The target was an HPt domain-containing protein from Alphaproteobacteria.

Target sequence: MRGPIDLAHLSRQTLGDHNLELEVLRLFDEMSHVYYGRLETSTTVPDLLTNLHTLKGAAAGIGAFGLAELARVTESELRAGAPVNPERIDDLHVAVEELSAFIAQRLRQQDAA

Starting minibinder sequence: STPEETVARIKRAQKVDKKKIKKLKEKLESGSSENIEEDKDNLKFYKELYAVFDDMKQYIKSQ

Predicted starting complex, target first:
């Protein structure tokens, strides 16, 4: 797996439809910021668990396996009774921003063609 | 692509996911899986992707 998203996996799931692949990337970029925003404003452990589960599932579904793993670890720590770790929340923010930058760069490359 | 065209393409991709899910479920239920952990992981992944495509369709509708 290279970079924030396994593009070979995504390409197989979009049937090699390049336009669909780009649209899925745009949609996920927008949705990942929405999901992170919900996570950032969560004030209870049940809300955090719900929002982490949603982020994990969405990230795994499109091949963003690094982001999915961060969400899974954070979720697991909370289920084990650990307090919210602000460094985990910061790590998730950085991962979403890295994913967003990766998507933006790929979209620019396709536009330049 | 229009929103309607994008939704239609997502639906087509979901049909592929559903076929993969059905085949994996059948392998696991029948005991014919040669690598049970791998097949369980793949089943989980395709279920999650199917749900993400549902979310994307709903997001498009909300725009």
């Amino acid at each position: 797996m290279r970079g924030p998203i396994d593009l070979a996996h995504l390409s197989r799931q979009t049937l090699g439809d390049h336009n669909l692949e780009l649209e899925v990337l745009r949609l996920f970029d927008e949705m990942s910021h929405v999901y992170y925003g919900r996570l950032e404003t969560s004030t209870t452990v049940p809300d955090l668990l719900t929002n982490l589960h949603t982020l994990k599932g969405a990230a795994a579904g499109i091949g963003a396996f690094g982001l999915a793993e961060l969400a899974r670890v954070t979720e697991s720590e909370l289920r084990a009774g650990a307090p919210v770790n602000p460094e985990r929340i910061d790590d998730l923010h950085v991962a979403v921003e890295e994913l967003s930058a990766f998507i933006a760069q790929r979209l620019r490359q396709q536009d330049a063609a | 692509s229009t929103p309607e065209e994008t939704v239609a393409r997502i639906k087509r991709a979901q049909k592929v996911d559903k076929k993969k899910i059905k085949k994996l479920k059948e392998k696991l239920e029948s005991g014919s899986s040669e690598n049970i952990e791998e097949d369980k992981d793949n089943l989980k992944f395709y279920k999650e992707l199917y749900a993400v495509f549902d979310d994307m369709k709903q997001y498009i509708k909300s725009q």

All structures and outcomes described here were predicted by computation, not measured.

## Candidate 1: Arg12Val/Glu48Phe

The starting design served as the first template. Its Arg12, on helix 1, grazed target Leu15 and Asp17, while its Glu48, on helix 2, lay at the edge of target Gly57, Ala60 and Gly61. Replacing them with valine and phenylalanine was computed to be unfavorable. No reliable binding arrangement emerged, leaving it unclear which hydrophobic substitution was responsible.

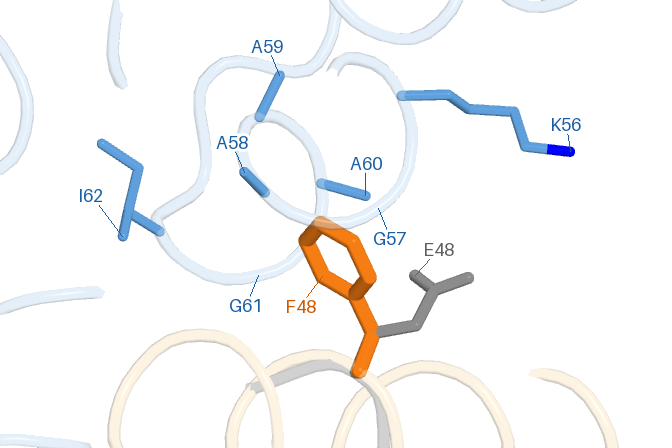
Glu48Phe overlaid on the template's pose near target Gly57, Ala60 and Gly61, with the old side chain gray, the new one orange and target residues blue. Dashes in these pictures mark polar contacts in a single prediction; only those that persist from model to model count as bonds in the text.

## Candidate 2: Glu48Arg/Tyr59Asp

This candidate reversed the charge of binder Glu48 and replaced Tyr59, which rested against target Leu27, Glu30 and Met31 and hydrogen-bonded to Glu30. The pair was computed to be unfavorable, and the binder could not be placed with confidence. Aspartate would remove the ring's packing and might repel Glu30, though the arginine could also have contributed.

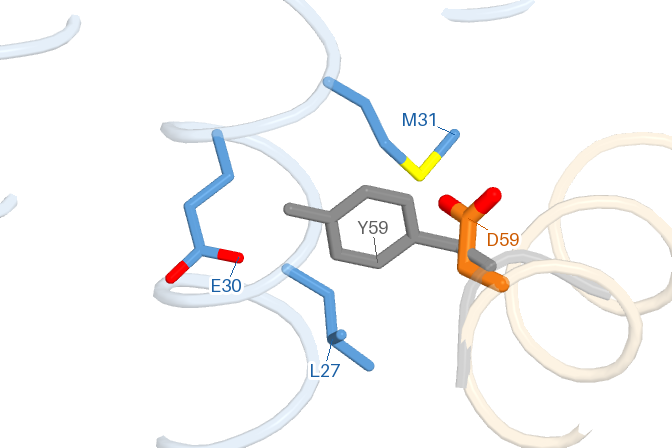
Tyr59Asp overlaid on the template's pose beside target Leu27, Glu30 and Met31.

## Candidate 3: Leu49Glu/Asp55Lys

Binder Leu49 sat against target Gln13 and Gly61, and Asp55 hydrogen-bonded to target Tyr35. Changing them to glutamate and lysine was computed to be strongly unfavorable, with no dependable model of the complex. Partly burying a charge at position 49 may have been costly, but its effect could not be separated from the charge reversal at 55.

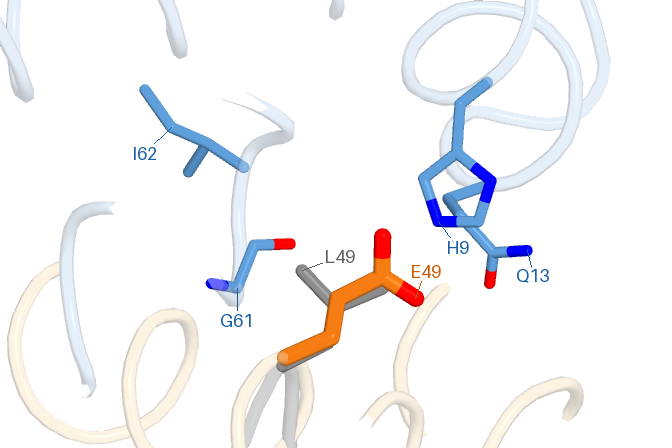
Leu49Glu superimposed on the template's pose near target Gln13 and Gly61.

## Candidate 4: Met56Leu

On binder helix 2, Met56 nestled into a hydrophobic patch formed by target Val24, Leu27, Phe28 and Met31. Leucine in its place was computed to be unfavorable, and the binding mode became uncertain. Both residues are nonpolar, which points to shape: branched leucine probably could not follow the path of methionine's slender, flexible chain.

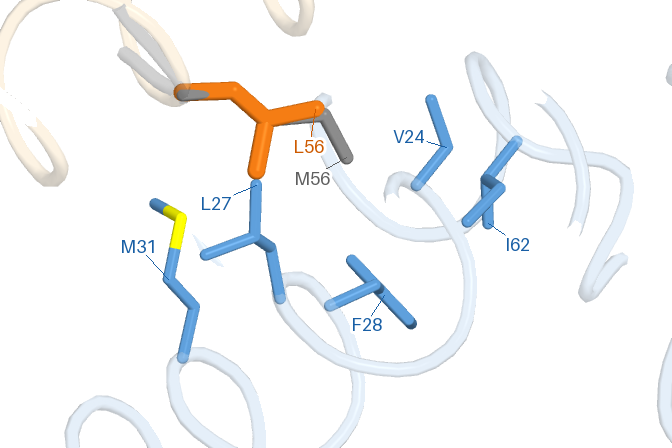
Met56Leu among target Val24, Leu27, Phe28 and Met31.

## Candidate 5: Tyr59Gly

Glycine removed the binder side chain that had covered target Leu27, Glu30 and Met31. The computed effect was unfavorable. The binder shifted, leaving Gly59 in faint contact with target Tyr35, Arg38 and Thr54. Binder Thr6 now hydrogen-bonded to Glu30, while binder Arg9 formed a salt bridge with it and leaned on Leu27. The tyrosine therefore seemed to hold the binder in register, a role these new contacts did not make up for.

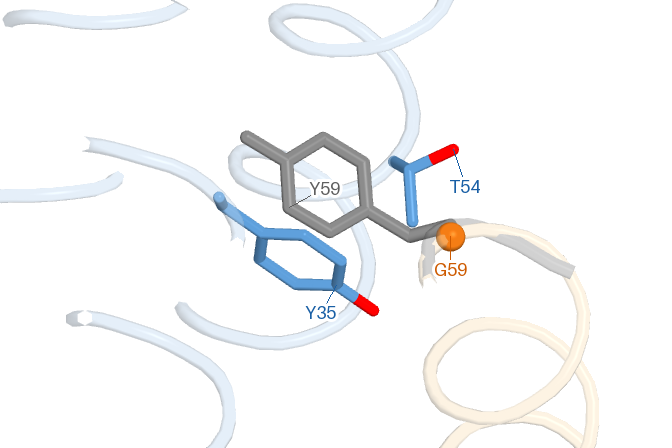
Tyr59Gly near target Tyr35 and Thr54, with the template laid onto the candidate's pose.

## Candidate 6: Ile10Lys/Asp55Tyr

Lysine replaced binder Ile10, which only brushed target Leu20, and tyrosine replaced Asp55, the partner of target Tyr35. Together they were computed to be strongly unfavorable. The prediction gave no trustworthy contacts to explain this. Lost hydrophobic packing on helix 1 and crowding by the new ring were both possible.

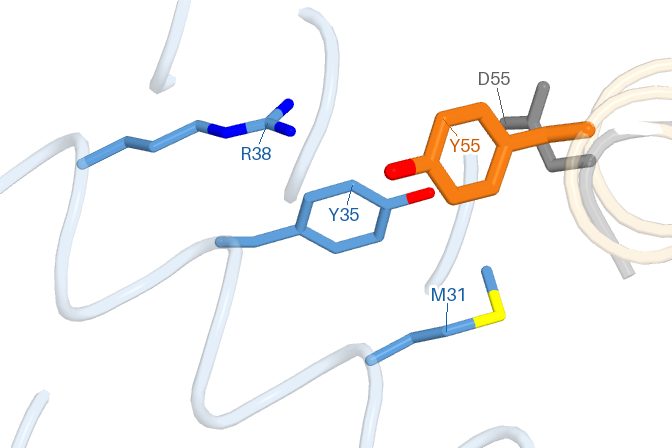
Asp55Tyr overlaid on the template's pose near target Met31, Tyr35 and Arg38.

## Candidate 7: Thr6Asn/Tyr59Lys

Binder Thr6 lay against target Glu23, and Tyr59 supplied both packing and a hydrogen bond around target Glu30. Asparagine and lysine at these sites were computed to be highly unfavorable, and the binder's placement was unresolved. Lysine could in principle pair with Glu30, but it lacks the flat aromatic face that probably suited target Leu27 and Met31. The share owed to Thr6Asn was unknown.

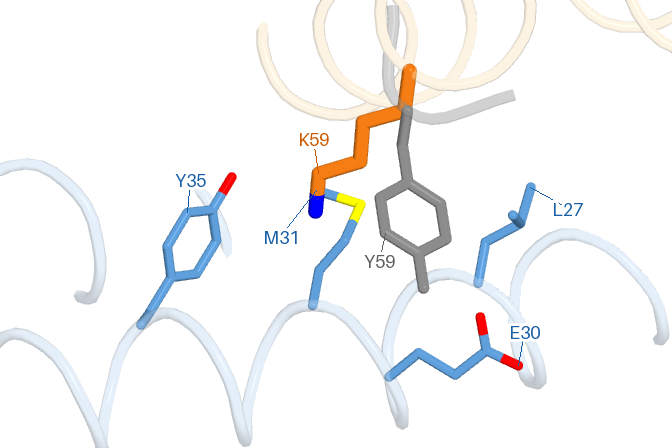
Tyr59Lys superimposed on the template's pose beside target Leu27, Glu30 and Met31.

## Candidate 8: Phe45Tyr/Met56Phe

Binder Phe45, which contacted target His9, Gln13, Ala60, Gly61 and Phe65, received a hydroxyl group, while Met56 in the hydrophobic patch became aromatic. This combination was computed to be unfavorable and yielded no convincing complex. A rigid ring at 56 may, like leucine, have fitted less well than methionine, although the new hydroxyl could also have interfered.

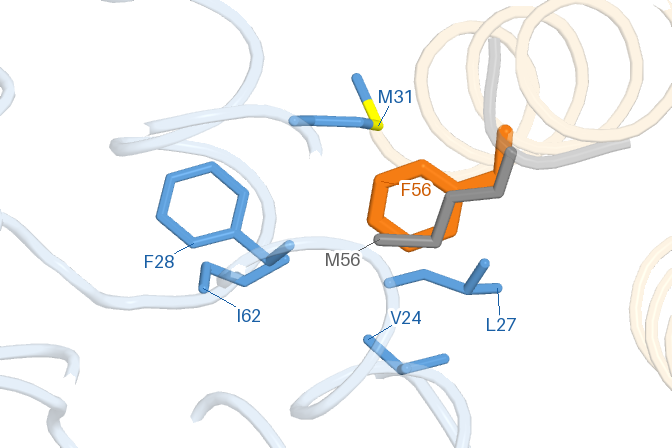
Met56Phe among target Val24, Leu27, Phe28 and Met31.

## Candidate 9: Arg9Leu/Asp17Leu

Two charged residues on binder helix 1 became leucine. Arg9 had formed a salt bridge with target Asp17 and rested on target Leu20, whereas the binder's own Asp17 had no consistent target partner. The change was computed to be neutral, and the template was kept. Leu9 only skimmed Arg9's former partners, and Leu17 grazed target Gln13. The salt bridge appeared dispensable, unless the two mutations offset each other.

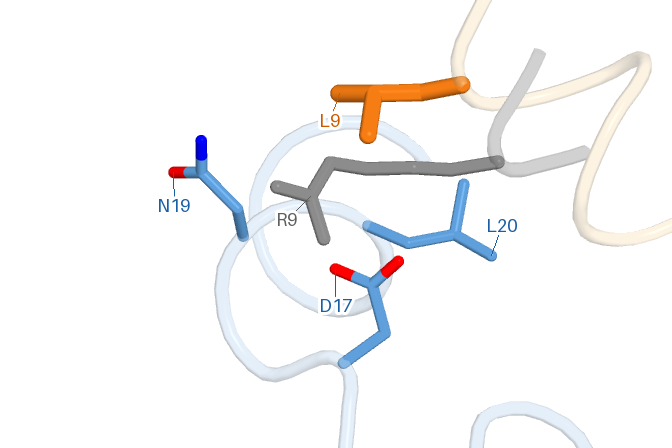
Arg9Leu beside target Asp17, Asn19 and Leu20.

## Candidate 10: Val52Glu/Asp55Glu

Glutamate replaced both binder Val52, which sat against target Ala58, and Asp55, which bonded to target Tyr35. The result was computed to be strongly unfavorable, with no well-defined binding mode. A charge would plausibly be unwelcome on the small nonpolar surface that valine had covered, but lengthening the acid at 55 might have mattered too.

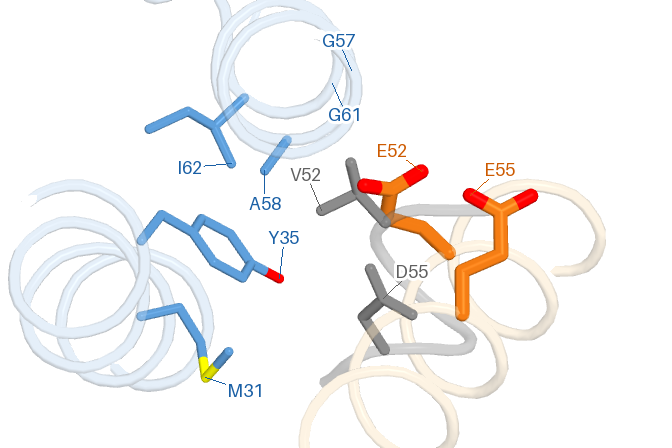
Val52Glu/Asp55Glu near target Met31, Tyr35, Ala58 and Ile62.

## Candidate 11: Ile10Arg/Leu49Ile

Binder Ile10, at the fringe of target Leu20, became arginine, and Leu49, against target Gln13 and Gly61, became its isomer. These mutations were computed to be highly unfavorable. The binder's position was too uncertain to read contacts from. Isoleucine branches close to the backbone and may have crowded the interface, or the charge at 10 may have disturbed the binder's own packing.

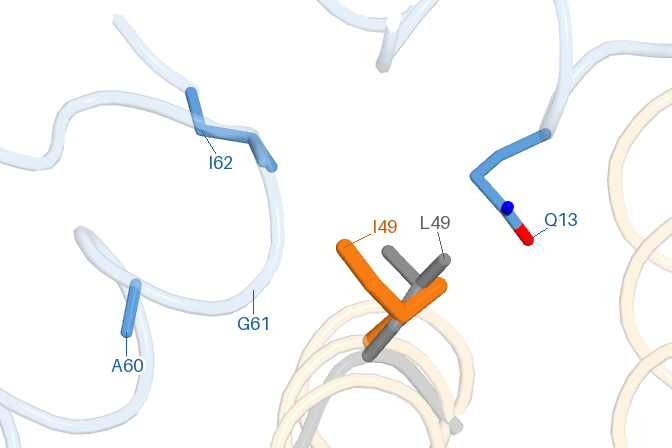
Leu49Ile overlaid on the template's pose near target Gln13, Gly61 and Ile62.

## Candidate 12: Lys23Glu/Glu48Asp

Binder Lys23, on helix 1, made no lasting target contact, and Glu48 only grazed target Gly57, Ala60 and Gly61. Reversing the first charge and shortening the second side chain was computed to be strongly favorable, and this candidate became the template.

Asp48 settled against Gly57, and binder Ala13 gained contact with target Leu15, while binder Tyr46 left target Gln13. The shorter acid may have fitted the shallow, glycine-rich surface better. The binder's new Glu23 still had no regular partner, but it could have acted through overall charge or helix stability, so neither mutation earned sole credit.

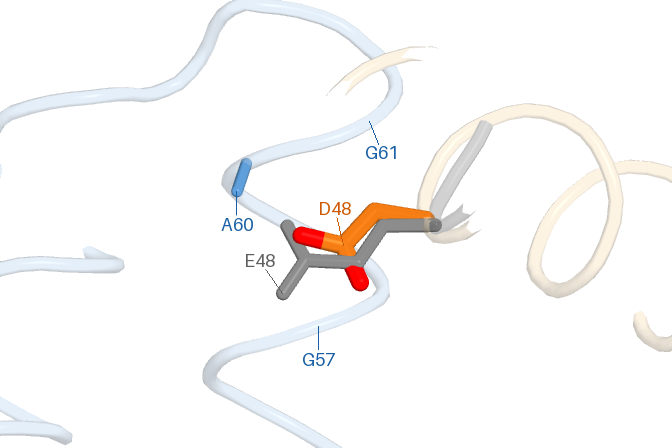
Glu48Asp beside target Gly57, Ala60 and Gly61.

## Candidate 13: Ala13Ser

In the new template, binder Ala13 pressed its methyl group against target Leu15. Adding a hydroxyl was computed to be strongly unfavorable. Ser13 lost that packing and made only glancing contact with target Gln13, Thr14 and Leu20. A polar group here probably gave up water without gaining a good hydrogen bond in return.

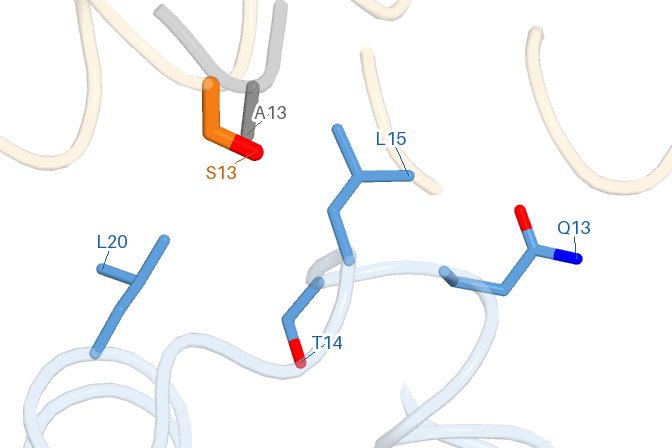
Ala13Ser among target Gln13, Thr14, Leu15 and Leu20.

## Candidate 14: Leu49Met/Asp55Ile

Methionine replaced binder Leu49 beside target Gln13 and Gly61, and isoleucine replaced Asp55, the hydrogen-bond partner of target Tyr35. The pair was computed to be unfavorable. Met49 kept only Gln13, and Ile55 lightly touched target Met31 and Tyr35.

Hydrogen bonds appeared from binder Ser1 and Thr6 to target Glu23, and from Asn42 to target Arg12. However, the binder lost its Arg9 salt bridge and its packing through Ala13 and Asp48. The added hydrogen bonds apparently did not compensate for a poorer fit elsewhere.

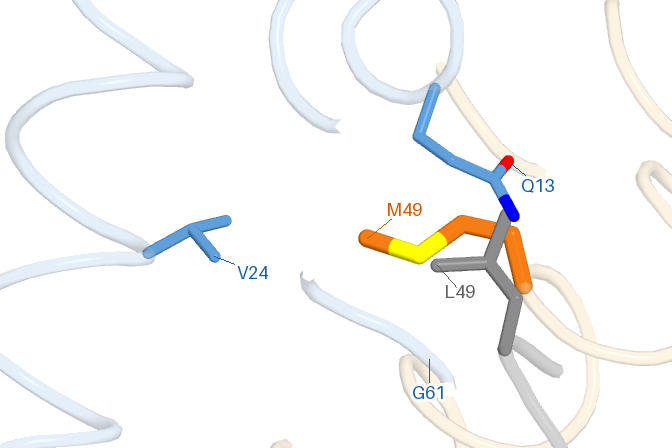
Leu49Met near target Gln13, Val24 and Gly61.

## Candidate 15: Leu49Ser

Here binder Leu49, still against target Gln13 and Gly61, was changed alone to a small polar residue. Serine was computed to be strongly favorable and joined Lys23Glu/Glu48Asp in the template.

Ser49 stayed close against Gln13 and hydrogen-bonded to it. Binder Asn42 gained a hydrogen bond to target Arg12, Phe45 packed against that arginine, and Phe53 reached Gln13. The contact from binder Asp48 to target Gly57 and the bond from Asp55 to target Tyr35 were lost. Serine's small size and hydroxyl probably let helix 2 settle around Gln13 in a way the larger residues could not.

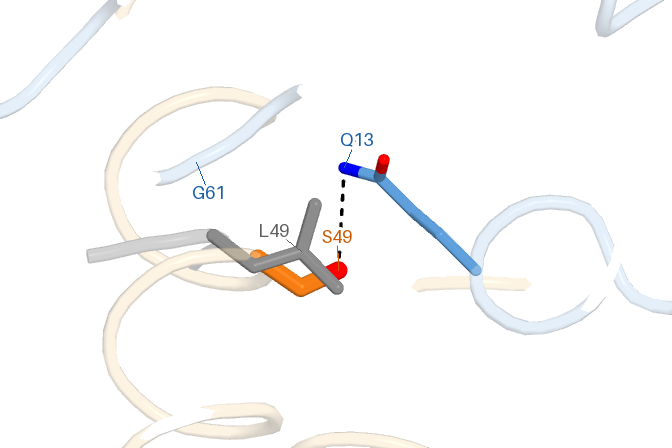
Leu49Ser beside target Gln13 and Gly61.

## Candidate 16: Asn42Ser

Binder Asn42, on helix 2, now hydrogen-bonded to target Arg12. Shortening it to serine was computed to make little difference, so the template stood. Ser42 hardly reached the arginine, suggesting that the bond was worth little, perhaps because water could substitute for it.

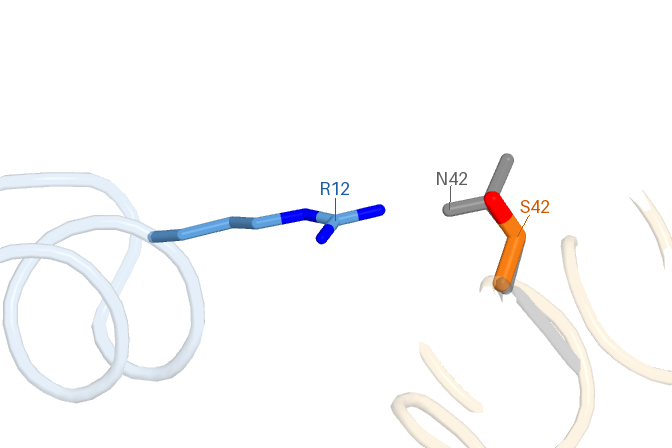
Asn42Ser next to target Arg12.

## Candidate 17: Ser1Lys

At the binder's N-terminus, Ser1 lay against target Glu23. The computed effect of lysine was neutral, and it was not carried forward. Lys1 contacted target Asn19 as well as Glu23 but formed no salt bridge, while binder Ser49 lost its packing against target Gln13. Extra contact at a presumably mobile chain end seemed to offer no net benefit.

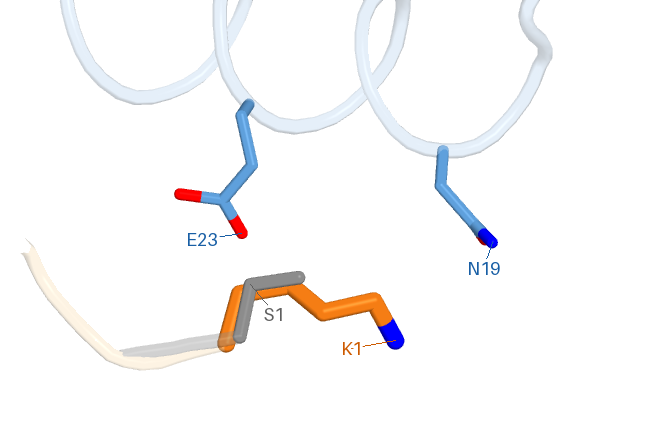
Ser1Lys near target Asn19 and Glu23.

## Candidate 18: Phe45Arg/Phe53Ile

Binder Phe45 lay across target His9, Arg12 and Gln13, and Phe53 also touched Gln13. Exchanging these rings for arginine and isoleucine was computed to be unfavorable. Ile53 kept its contact, but Arg45 brought a positive charge close to target Arg12. Binder Asn42 lost its hydrogen bond, and Thr6 and Val52 parted from target Glu23 and Ile62, respectively. Repulsion and lost aromatic packing were likely causes, though neither mutation was tested alone.

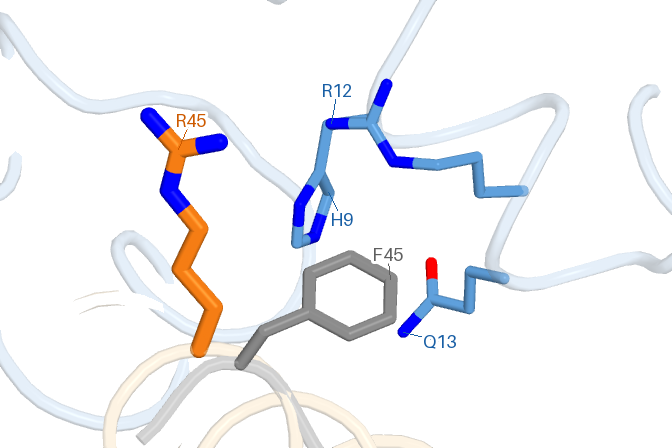
Phe45Arg beside target His9, Arg12 and Gln13.

## Candidate 19: Arg9Thr

Threonine replaced binder Arg9, which paired with target Asp17 and leaned on target Leu20. The mutation was computed to be essentially neutral, leaving the template unchanged. Thr9 kept the Leu20 contact without the salt bridge. As with leucine at this position, the charge pair seemed to contribute little.

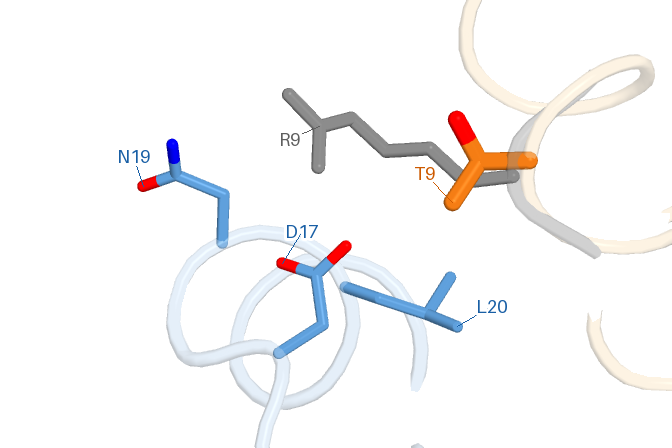
Arg9Thr near target Asp17, Asn19 and Leu20.

## The final design and what the predictions favor

Candidate 15 was the best overall. It carried Lys23Glu/Glu48Asp/Leu49Ser and was computed to be far more favorable than the starting design.

Final sequence: STPEETVARIKRAQKVDKKKIKELKEKLESGSSENIEEDKDNLKFYKDSYAVFDDMKQYIKSQ

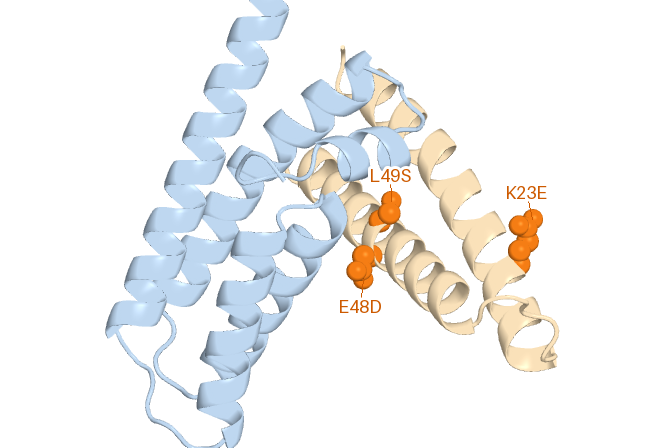
The whole final complex, with the target pale blue, the binder pale orange and the side chains of Lys23Glu/Glu48Asp/Leu49Ser as orange spheres.

The predictions favored a binder whose second helix covered the target's hydrophobic patch, with a flexible methionine at 56 against Val24, Leu27, Phe28 and Met31, and a tyrosine at 59 that both packed and hydrogen-bonded to target Glu30. Elsewhere they favored small side chains matched to their surroundings: polar serine at binder position 49 for target Gln13, and nonpolar alanine at 13 for target Leu15.

Paired mutations gave more tentative support to phenylalanine at binder position 45, valine at 52, and aspartate at 48 together with glutamate at 23. Every candidate that replaced Asp55 fared worse, but each carried another mutation, and the best design lacked its hydrogen bond. Binder positions 1, 9 and 42 tolerated the substitutions tried.

The clearest things to avoid, by these predictions, were a hydroxyl at binder position 13, branched leucine at 56 and loss of the ring at 59. Less certainly, they also disfavored acids at 49 or 52 and a positive charge at 45 facing target Arg12.